Antibody variants against an ABM domain-containing protein

The target was an ABM domain-containing protein from Rhodobacterales: MTEAVIIELQPLPGQYTRLAVLVKQMVEQVREYPGCLQADTLLAPDRNEIAIFQRWETAEAFSDYLIWRSKQEDFAQLHTLLAAEPGFKSFALGTGA

The starting antibody Fv, numbered sequentially along each chain, was: VH: QVQLQESGPGLVKPSETLSLTCTVSGFFFFIYFYHWVRQAPGKGLEWLGVIDYDGDTDYNTPFTSRLTISVDTSKNQFSLKLSSVTAADTAVYYCARSFGPLGFHWGQGTLVTVSS VL: EIVLTQSPDFQSVTPKEKVTITCRASQSVGSLLHWYQQKPDQSPKLLIKHASVLSSGIPSRFSGSGSGTDFTLTINSLEAEDAATYYCQQLYSLPFTFGQGTKLEIK

Computed backbone of the complex, before any changes:
């Protein structure tokens, strides 16, 4: 089943641009990861938020990606830029609804 | 909206092993760390240890010989065993979750009394 | 091990007053210091993260400041519901530690 995921990130004060750069790099990598169908960076500077929209062939593929991501050096950098835990929201894609 | 819930016996005899399980509703992902903290009646908070999704642990120094924390990712659970308990181990035990250094989300806590 | 020392241990305060609680770390924790409120028979509640960032749903009368070794929690215009014990916590290095707590009571 195709999985859609929204990942919501809230940067620390003064870190919006650094977070945006890091997220852009992560999004470029995830687009090449097995099972990723789509990944987009969504910017909302007015509310101090960066989100990532992703589509995956399966929920397992997304979980495998997150395991891989958690072992990368850039993920450790993410911890230093965030004011809150990332929000994760999973969806089934609507079909003709 | 993660929720953590401690479960286990509320009464344990001296010299026996205290055993608790924390069940996590919501996401139980490797990106989180899972902690045990206790609070003796009328006393402050004492961090016991942490476990990650892969089962790697770090324990507070006084507990390294008695404490075992384990994880069961198929059940979204992590557990605490504290061996050779005494009355000094009577406390409210909390499980908690963190994302890196970003503070704890706490369970409700469960009182464990060590008594004959 | 990083020792966190809070001051005062106890304070009896009048509603509407400004309350200041300090936390001193035995060595630098950067900004990785958090504040919790704990009411009787309840689990701790995260108030302030990263020294100064208000947690979701926390009233704006709470604020935090500091970095390195010296940190302050401030309650501007205390309300009766703020009677509780307050703890600081560092997540900078293992083992993670808490301050000994500050109990606030309402006169």
């Amino acid at each position: 089943m195709t999985e859609a995921v929204i990942i919501e990130l809230q940067p620390l004060p003064g870190q919006y641009t650094r977070l945006a750069v890091l997220v852009k790099q992560m999004v470029e990598q995830v687009r090449e990861y097995p099972g990723c169908l789509q990944a987009d960076t969504l910017l909302a500077p007015d509310r101090n938020e960066i989100a990532i929209f992703q589509r995956w062939e399966t929920a397992e593929a997304f979980s495998d990606y997150l395991i891989w991501r958690s072992k990368q050096e850039d993920f450790a950098q993410l911890h230093t830029l965030l004011a809150a835990e990332p929000g994760f929201k999973s969806f089934a894609l609507g079909t003709g609804a | 909206q993660v929720q953590l819930q401690e479960s286990g016996p509320g009464l344990v005899k001296p010299s026996e092993t205290l055993s608790l399980t924390c069940t996590v509703s919501g996401f139980f992902f490797f990106i989180y760390f899972y902690h045990w903290v206790r609070q003796a009646p009328g006393k402050g908070l004492e961090w016991l240890g942490v476990i990650d999704y892969d089962g790697d642990t770090d324990y507070n120094t006084p507990f390294t010989s008695r404490l075992t924390i384990s994880v069961d990712t198929s059940k979204n659970q992590f557990s605490l065993k504290l061996s050779s308990v005494t009355a000094a181990d009577t406390a409210v035990y909390y499980c908690a979750r963190s994302f890196g250094p970003l503070g704890f989300h706490w369970g409700q806590g469960t009182l464990v009394t060590v008594s004959s | 091990e990083i020792v966190l020392t809070q001051s005062p241990d106890f304070q009896s305060v009048t509603p509407k007053e400004k309350v200041t609680i300090t936390c001193r770390a035995s060595q630098s924790v950067g900004s990785l210091l958090h504040w919790y409120q704990q009411k009787p028979d309840q689990s701790p509640k995260l108030l302030i993260k990263h020294a100064s960032v208000l947690s979701s749903g926390i009233p704006s009368r709470f604020s935090g400041s500091g970095s390195g070794t010296d940190f302050t929690l401030t309650i501007n215009s205390l309300e009766a519901e703020d009677a509780a014990t307050y703890y600081c916590q560092q997540l900078y290095s293992l083992p993670f530690t808490f301050g000994q707590g500050t109990k606030l009571e309402i006169k």

Every structure and binding change here was predicted by computation, and none was measured.

The first step combined heavy I31R, heavy S98K and light H50Y, and predicted affinity was lower. These mutations put positive charges into CDR-H1 and CDR-H3 and a larger ring into CDR-L2. Neither design could be placed reliably on the target, so contacts offered no explanation. The start remained the running best.

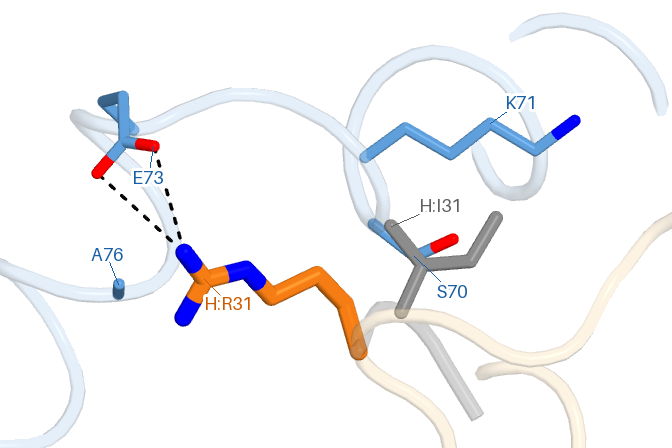
Heavy I31R near target S70, K71, E73 and A76, with the old binder laid onto the new pose, the old side chain gray, the new one orange and target residues blue. In every panel, a dashed line is a polar contact in that particular model; a bond that most other predictions lack is treated as absent in the text.

Next came heavy F27S, in CDR-H1. Predicted affinity was far higher, and this became the running best. The antibody now took up a well-defined position, yet the small, polar serine made no lasting contact with the target. Any benefit was presumably indirect, perhaps through the shape of the loop.

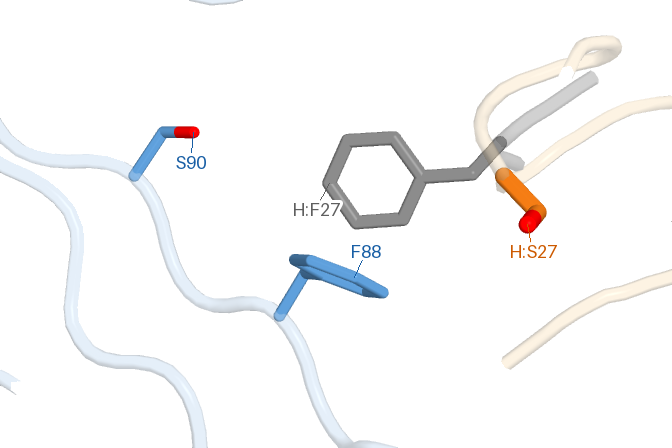
Heavy F27S, with target F88 and S90.

With heavy F28V, Y53S and L102K, predicted affinity was far lower. In the running best, heavy F28 had rested against target F62, L66 and F88, heavy Y53 against target I67, and heavy L102 against target L82 and A84. The variant had no dependable placement. Removing two rings and bringing a charge to a nonpolar patch could each have contributed.

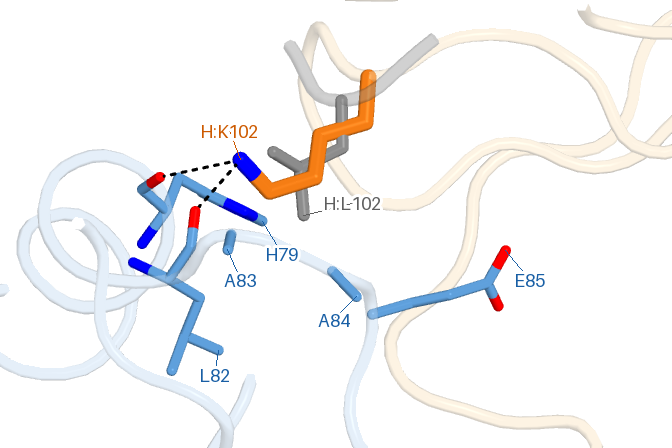
Heavy L102K beside target H79 and L82 through E85.

The framework mutation light K49W, on its own, gave lower predicted affinity. The lysine had lain against target A83 and hydrogen-bonded to its backbone. Tryptophan covered target L82 and A83 without that bond, while heavy L102 lost target L82 and light V53 lost target P13. The bulky ring apparently sacrificed a useful polar contact and displaced its neighbors.

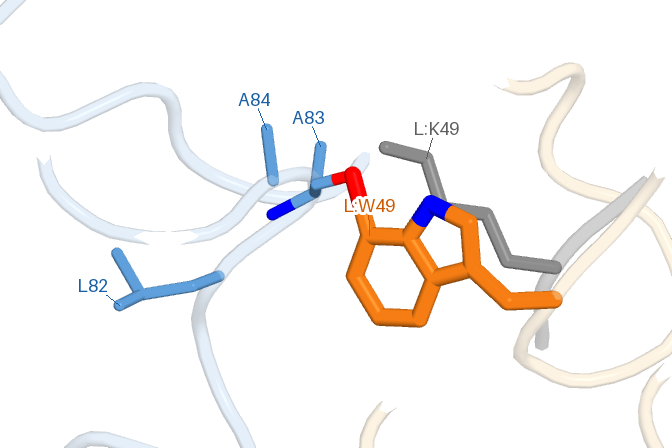
Light K49W beside target L82, A83 and A84.

Pairing heavy Y53N with heavy S98G left predicted affinity lower. In CDR-H2, the tyrosine had leaned on target I67, whereas asparagine only grazed I67 and S70. In CDR-H3, glycine gave up the serine's faint contact with target E85. Heavy L102 gained target E85, but heavy I31 lost target S70 and light V53 lost target P13. Thinner packing along the target helix was a plausible cause.

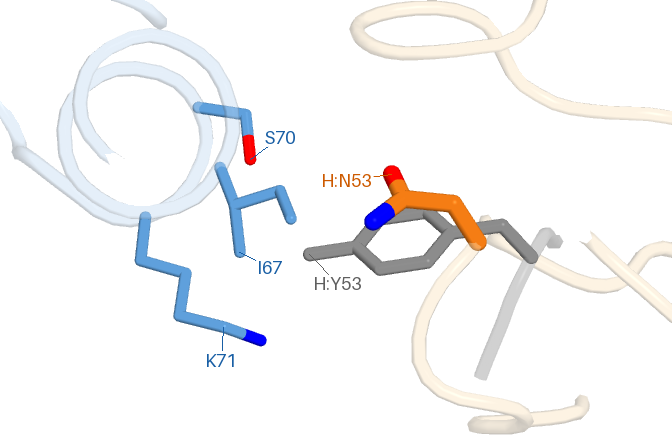
Heavy Y53N near target I67, S70 and K71.

Heavy I31V and P101H followed, and predicted affinity came out far lower. The shorter valine kept target L66 and F88 and exchanged S70 for F75, while histidine met target H79 as proline had. Heavy F30 gained target S63, and light V53 lost target P13. Such modest shifts hardly explained so large a drop, although proline's rigidity may have mattered to CDR-H3.

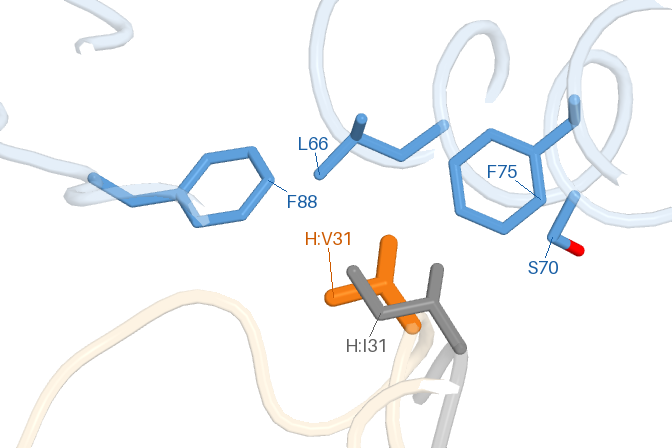
Heavy I31V among target L66, S70, F75 and F88.

The next step joined heavy F28Y to light V53I. Predicted affinity was higher, and both were carried forward. Tyrosine preserved the ring's contacts with target F62, L66 and F88 and added hydrogen bonds to target E3 and S90. The CDR-L2 isoleucine touched target A83 where valine had touched P13, and heavy L102 lost target L82. A hydroxyl seemed suited to the polar rim of an aromatic patch, but neither mutation was tested alone.

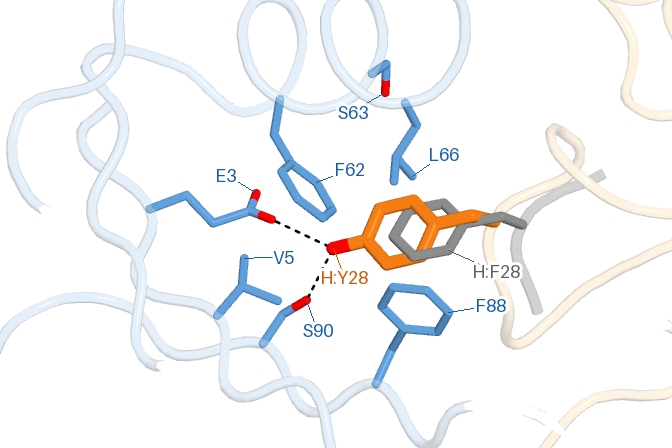
Heavy F28Y with target E3, F62, L66, F88 and S90.

Heavy S27F, heavy G55L and light L94Y together produced higher predicted affinity and a new running best. None of these positions held a stable target contact before or after. Heavy L102 regained target L82, while heavy Y28 lost its bond to target E3 and heavy I31 lost target L66, which left the gain unexplained. Phenylalanine had returned to heavy position 27, so serine was evidently not required in this background.

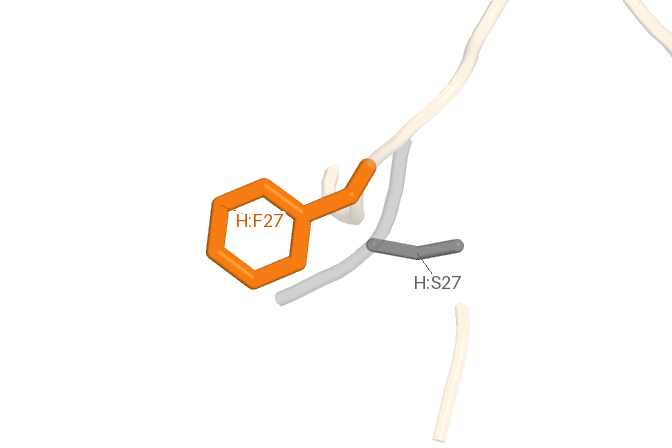
Heavy S27F, with no target residue close enough to draw.

For heavy F99L with heavy G103K, predicted affinity was far lower. Heavy F99, in CDR-H3, had nestled among target F75, H79, L82, E85 and P86, while heavy G103 had made no persistent contact. The variant could not be positioned with confidence. Leucine may have filled the ring's space poorly, or replacing a flexible glycine with lysine may have strained the loop.

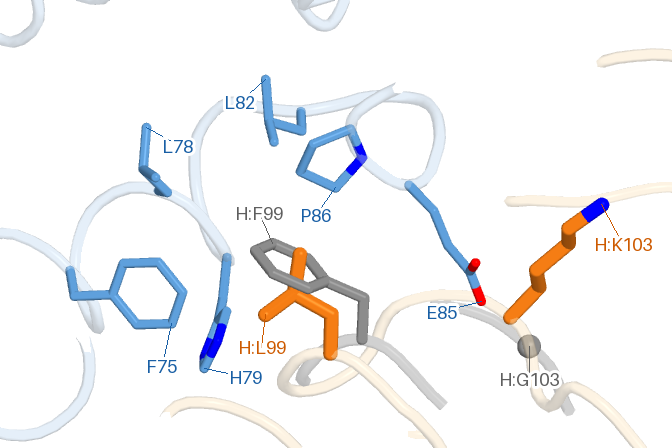
Heavy F99L and G103K laid onto the earlier design's pose, near target F75, H79, L82, E85 and P86.

Then came heavy F33D and L102I. Predicted affinity was far higher, and the pair entered the running best. Heavy F33 had pressed on target H79, whereas aspartate made no regular contact. Isoleucine kept the leucine's partners, target L82 and A84, and light I53 lost target A83. The contacts did not account for the gain, though removing a ring might have eased crowding, or isoleucine's branching might have steadied CDR-H3.

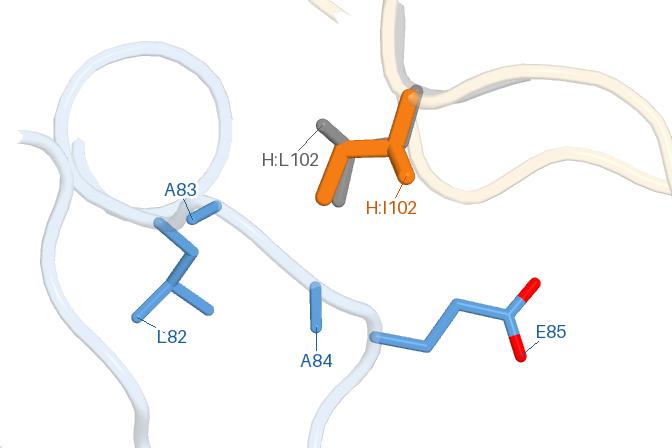
Heavy L102I beside target L82 through E85.

Heavy I31L left predicted affinity about the same, and isoleucine stayed. Both side chains sat against target F75 and F88, suggesting that this aromatic surface accepted either shape of a medium-sized hydrophobic residue.

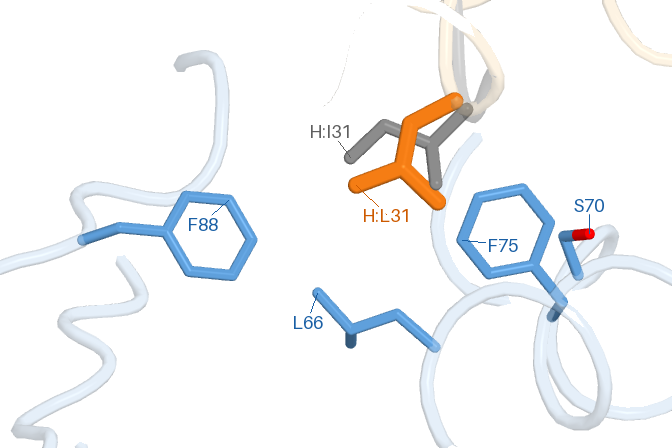
Heavy I31L among target L66, S70, F75 and F88.

When heavy Y32F, P101N and F104E were combined, predicted affinity was lower. Heavy position 32 only skimmed the target with either ring. Asparagine loosened the contact that proline had made with target H79, and the new glutamate, replacing a residue without steady contact, sat close to target E85. Charge repulsion and weaker packing probably outweighed a new hydrogen bond from heavy H105 to target E85.

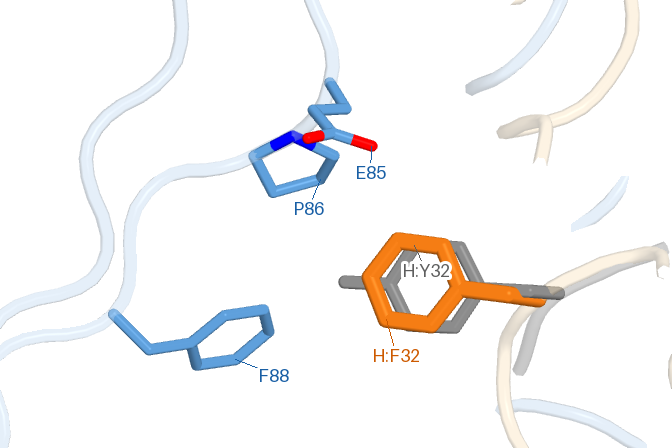
Heavy Y32F near target E85, P86 and F88.

Heavy Y28F, F30M and R97Y gave far lower predicted affinity. The ring at heavy position 28 kept its packing, but methionine held only target I67 where heavy F30 had also covered target L66. Heavy R97 had formed a salt bridge with target E85, and tyrosine made no lasting contact in its place. Heavy H105 now touched and hydrogen-bonded to that glutamate. The missing charge pair was a likely cost, though it was not isolated.

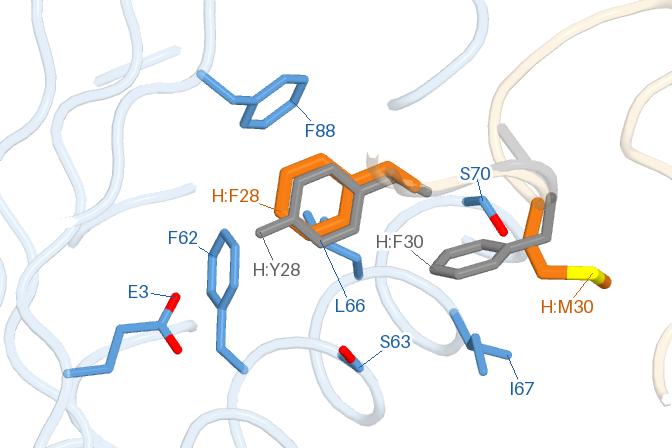
Heavy Y28F and F30M with target F62, L66, I67 and F88.

After heavy Y32R and F99S, predicted affinity was far lower. Heavy Y32 had lightly touched target E85, P86 and F88, while heavy F99 had been surrounded by target F75, L78, H79, E85 and P86. No reliable placement emerged for the variant. Serine probably left that pocket unfilled, though the arginine may have contributed too.

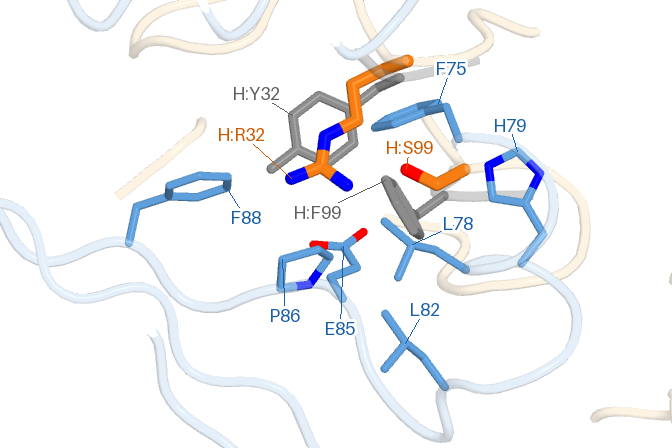
Heavy F99S and Y32R laid onto the earlier design's pose, near target F75, L78, H79, E85, P86 and F88.

Another step paired heavy Y28F with heavy P101N, and predicted affinity was lower. Phenylalanine still lay against target F62, L66 and F88, while asparagine merely brushed target H79. Losing the proline's packing was the visible change, although the absent tyrosine hydroxyl could also have counted.

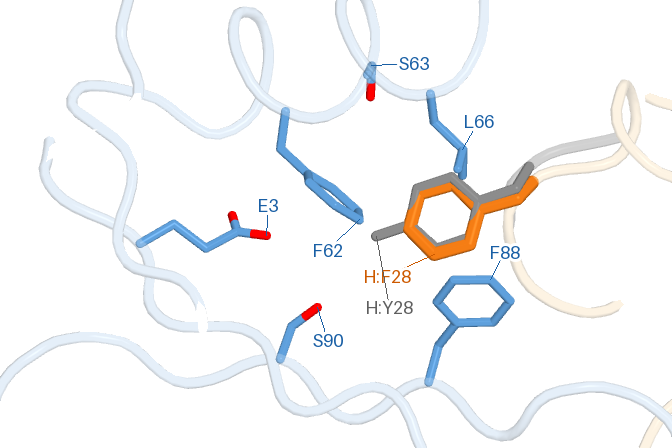
Heavy Y28F with target E3, F62, L66, F88 and S90.

Heavy F30W and I102Y resulted in far lower predicted affinity. Tryptophan traded target L66 and I67 for packing and a hydrogen bond at S63. Tyrosine kept target L82 and A84, added H79, E85 and P86, and hydrogen-bonded to H79. Despite further new contacts from heavy F27 and Y28, heavy Y28, I31 and Y53 lost target L66, F75 and S70, respectively. The larger residues may have pushed the loops off the target's helices.

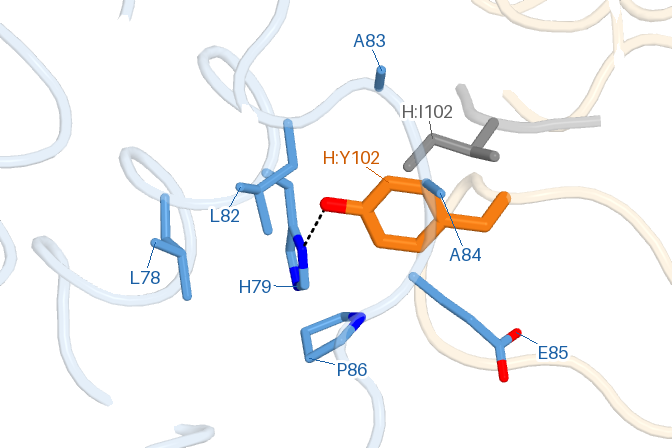
Heavy I102Y beside target H79, L82, A84, E85 and P86.

With heavy I102M and light H50Y, predicted affinity was far lower. Methionine retained target L82 and A84 and added A83 and E85, while tyrosine met target L12 as histidine had. The contacts did not explain the drop, though methionine's flexibility was a possible cost.

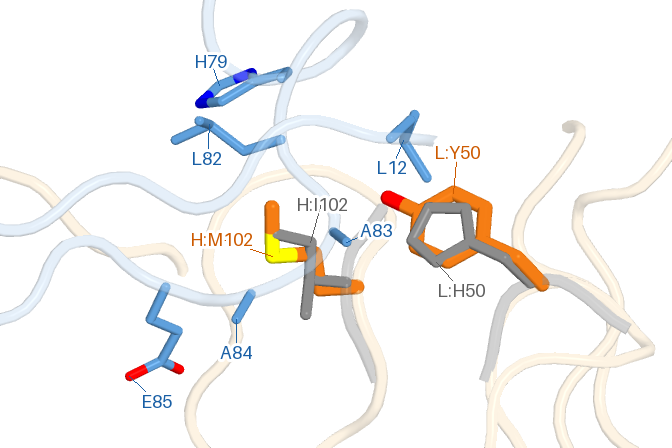
Heavy I102M and light H50Y near target L12 and L82 through E85.

The overall best carried heavy F28Y, F33D, G55L and L102I with light V53I and L94Y, and its predicted affinity was far higher than the start's. Its sequence was: VH: QVQLQESGPGLVKPSETLSLTCTVSGFYFFIYDYHWVRQAPGKGLEWLGVIDYDLDTDYNTPFTSRLTISVDTSKNQFSLKLSSVTAADTAVYYCARSFGPIGFHWGQGTLVTVSS VL: EIVLTQSPDFQSVTPKEKVTITCRASQSVGSLLHWYQQKPDQSPKLLIKHASILSSGIPSRFSGSGSGTDFTLTINSLEAEDAATYYCQQLYSYPFTFGQGTKLEIK

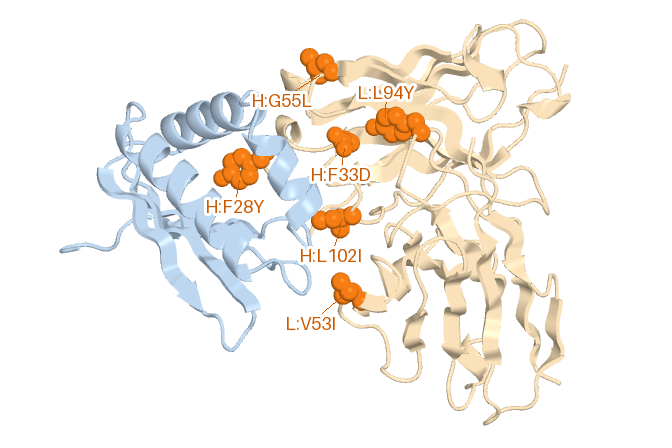
The final complex, with the target pale blue, the binder pale orange and side chains that differ from the start as orange spheres.

The predictions favored a largely hydrophobic interface led by the heavy chain. Aromatic rings carried much of it: heavy Y28 on target F62, L66 and F88, heavy F30 and Y53 along the target's helices, and heavy F99 in the pocket around target F75 and L78. Compact nonpolar residues filled in, with isoleucine or leucine at heavy 31, proline at heavy 101 against target H79, and isoleucine at heavy 102 against target L82 and A84. Heavy R97 paired with target E85, light K49 hydrogen-bonded to the backbone of target A83, and light H50 and I53 covered target L12 and P13.

Variants were predicted to fare worse when they removed those rings, added bulk at heavy 30, heavy 102 or light 49, gave up either polar contact, or placed a negative charge beside target E85. Most of those mutations came in combinations, so their separate effects remained inferences.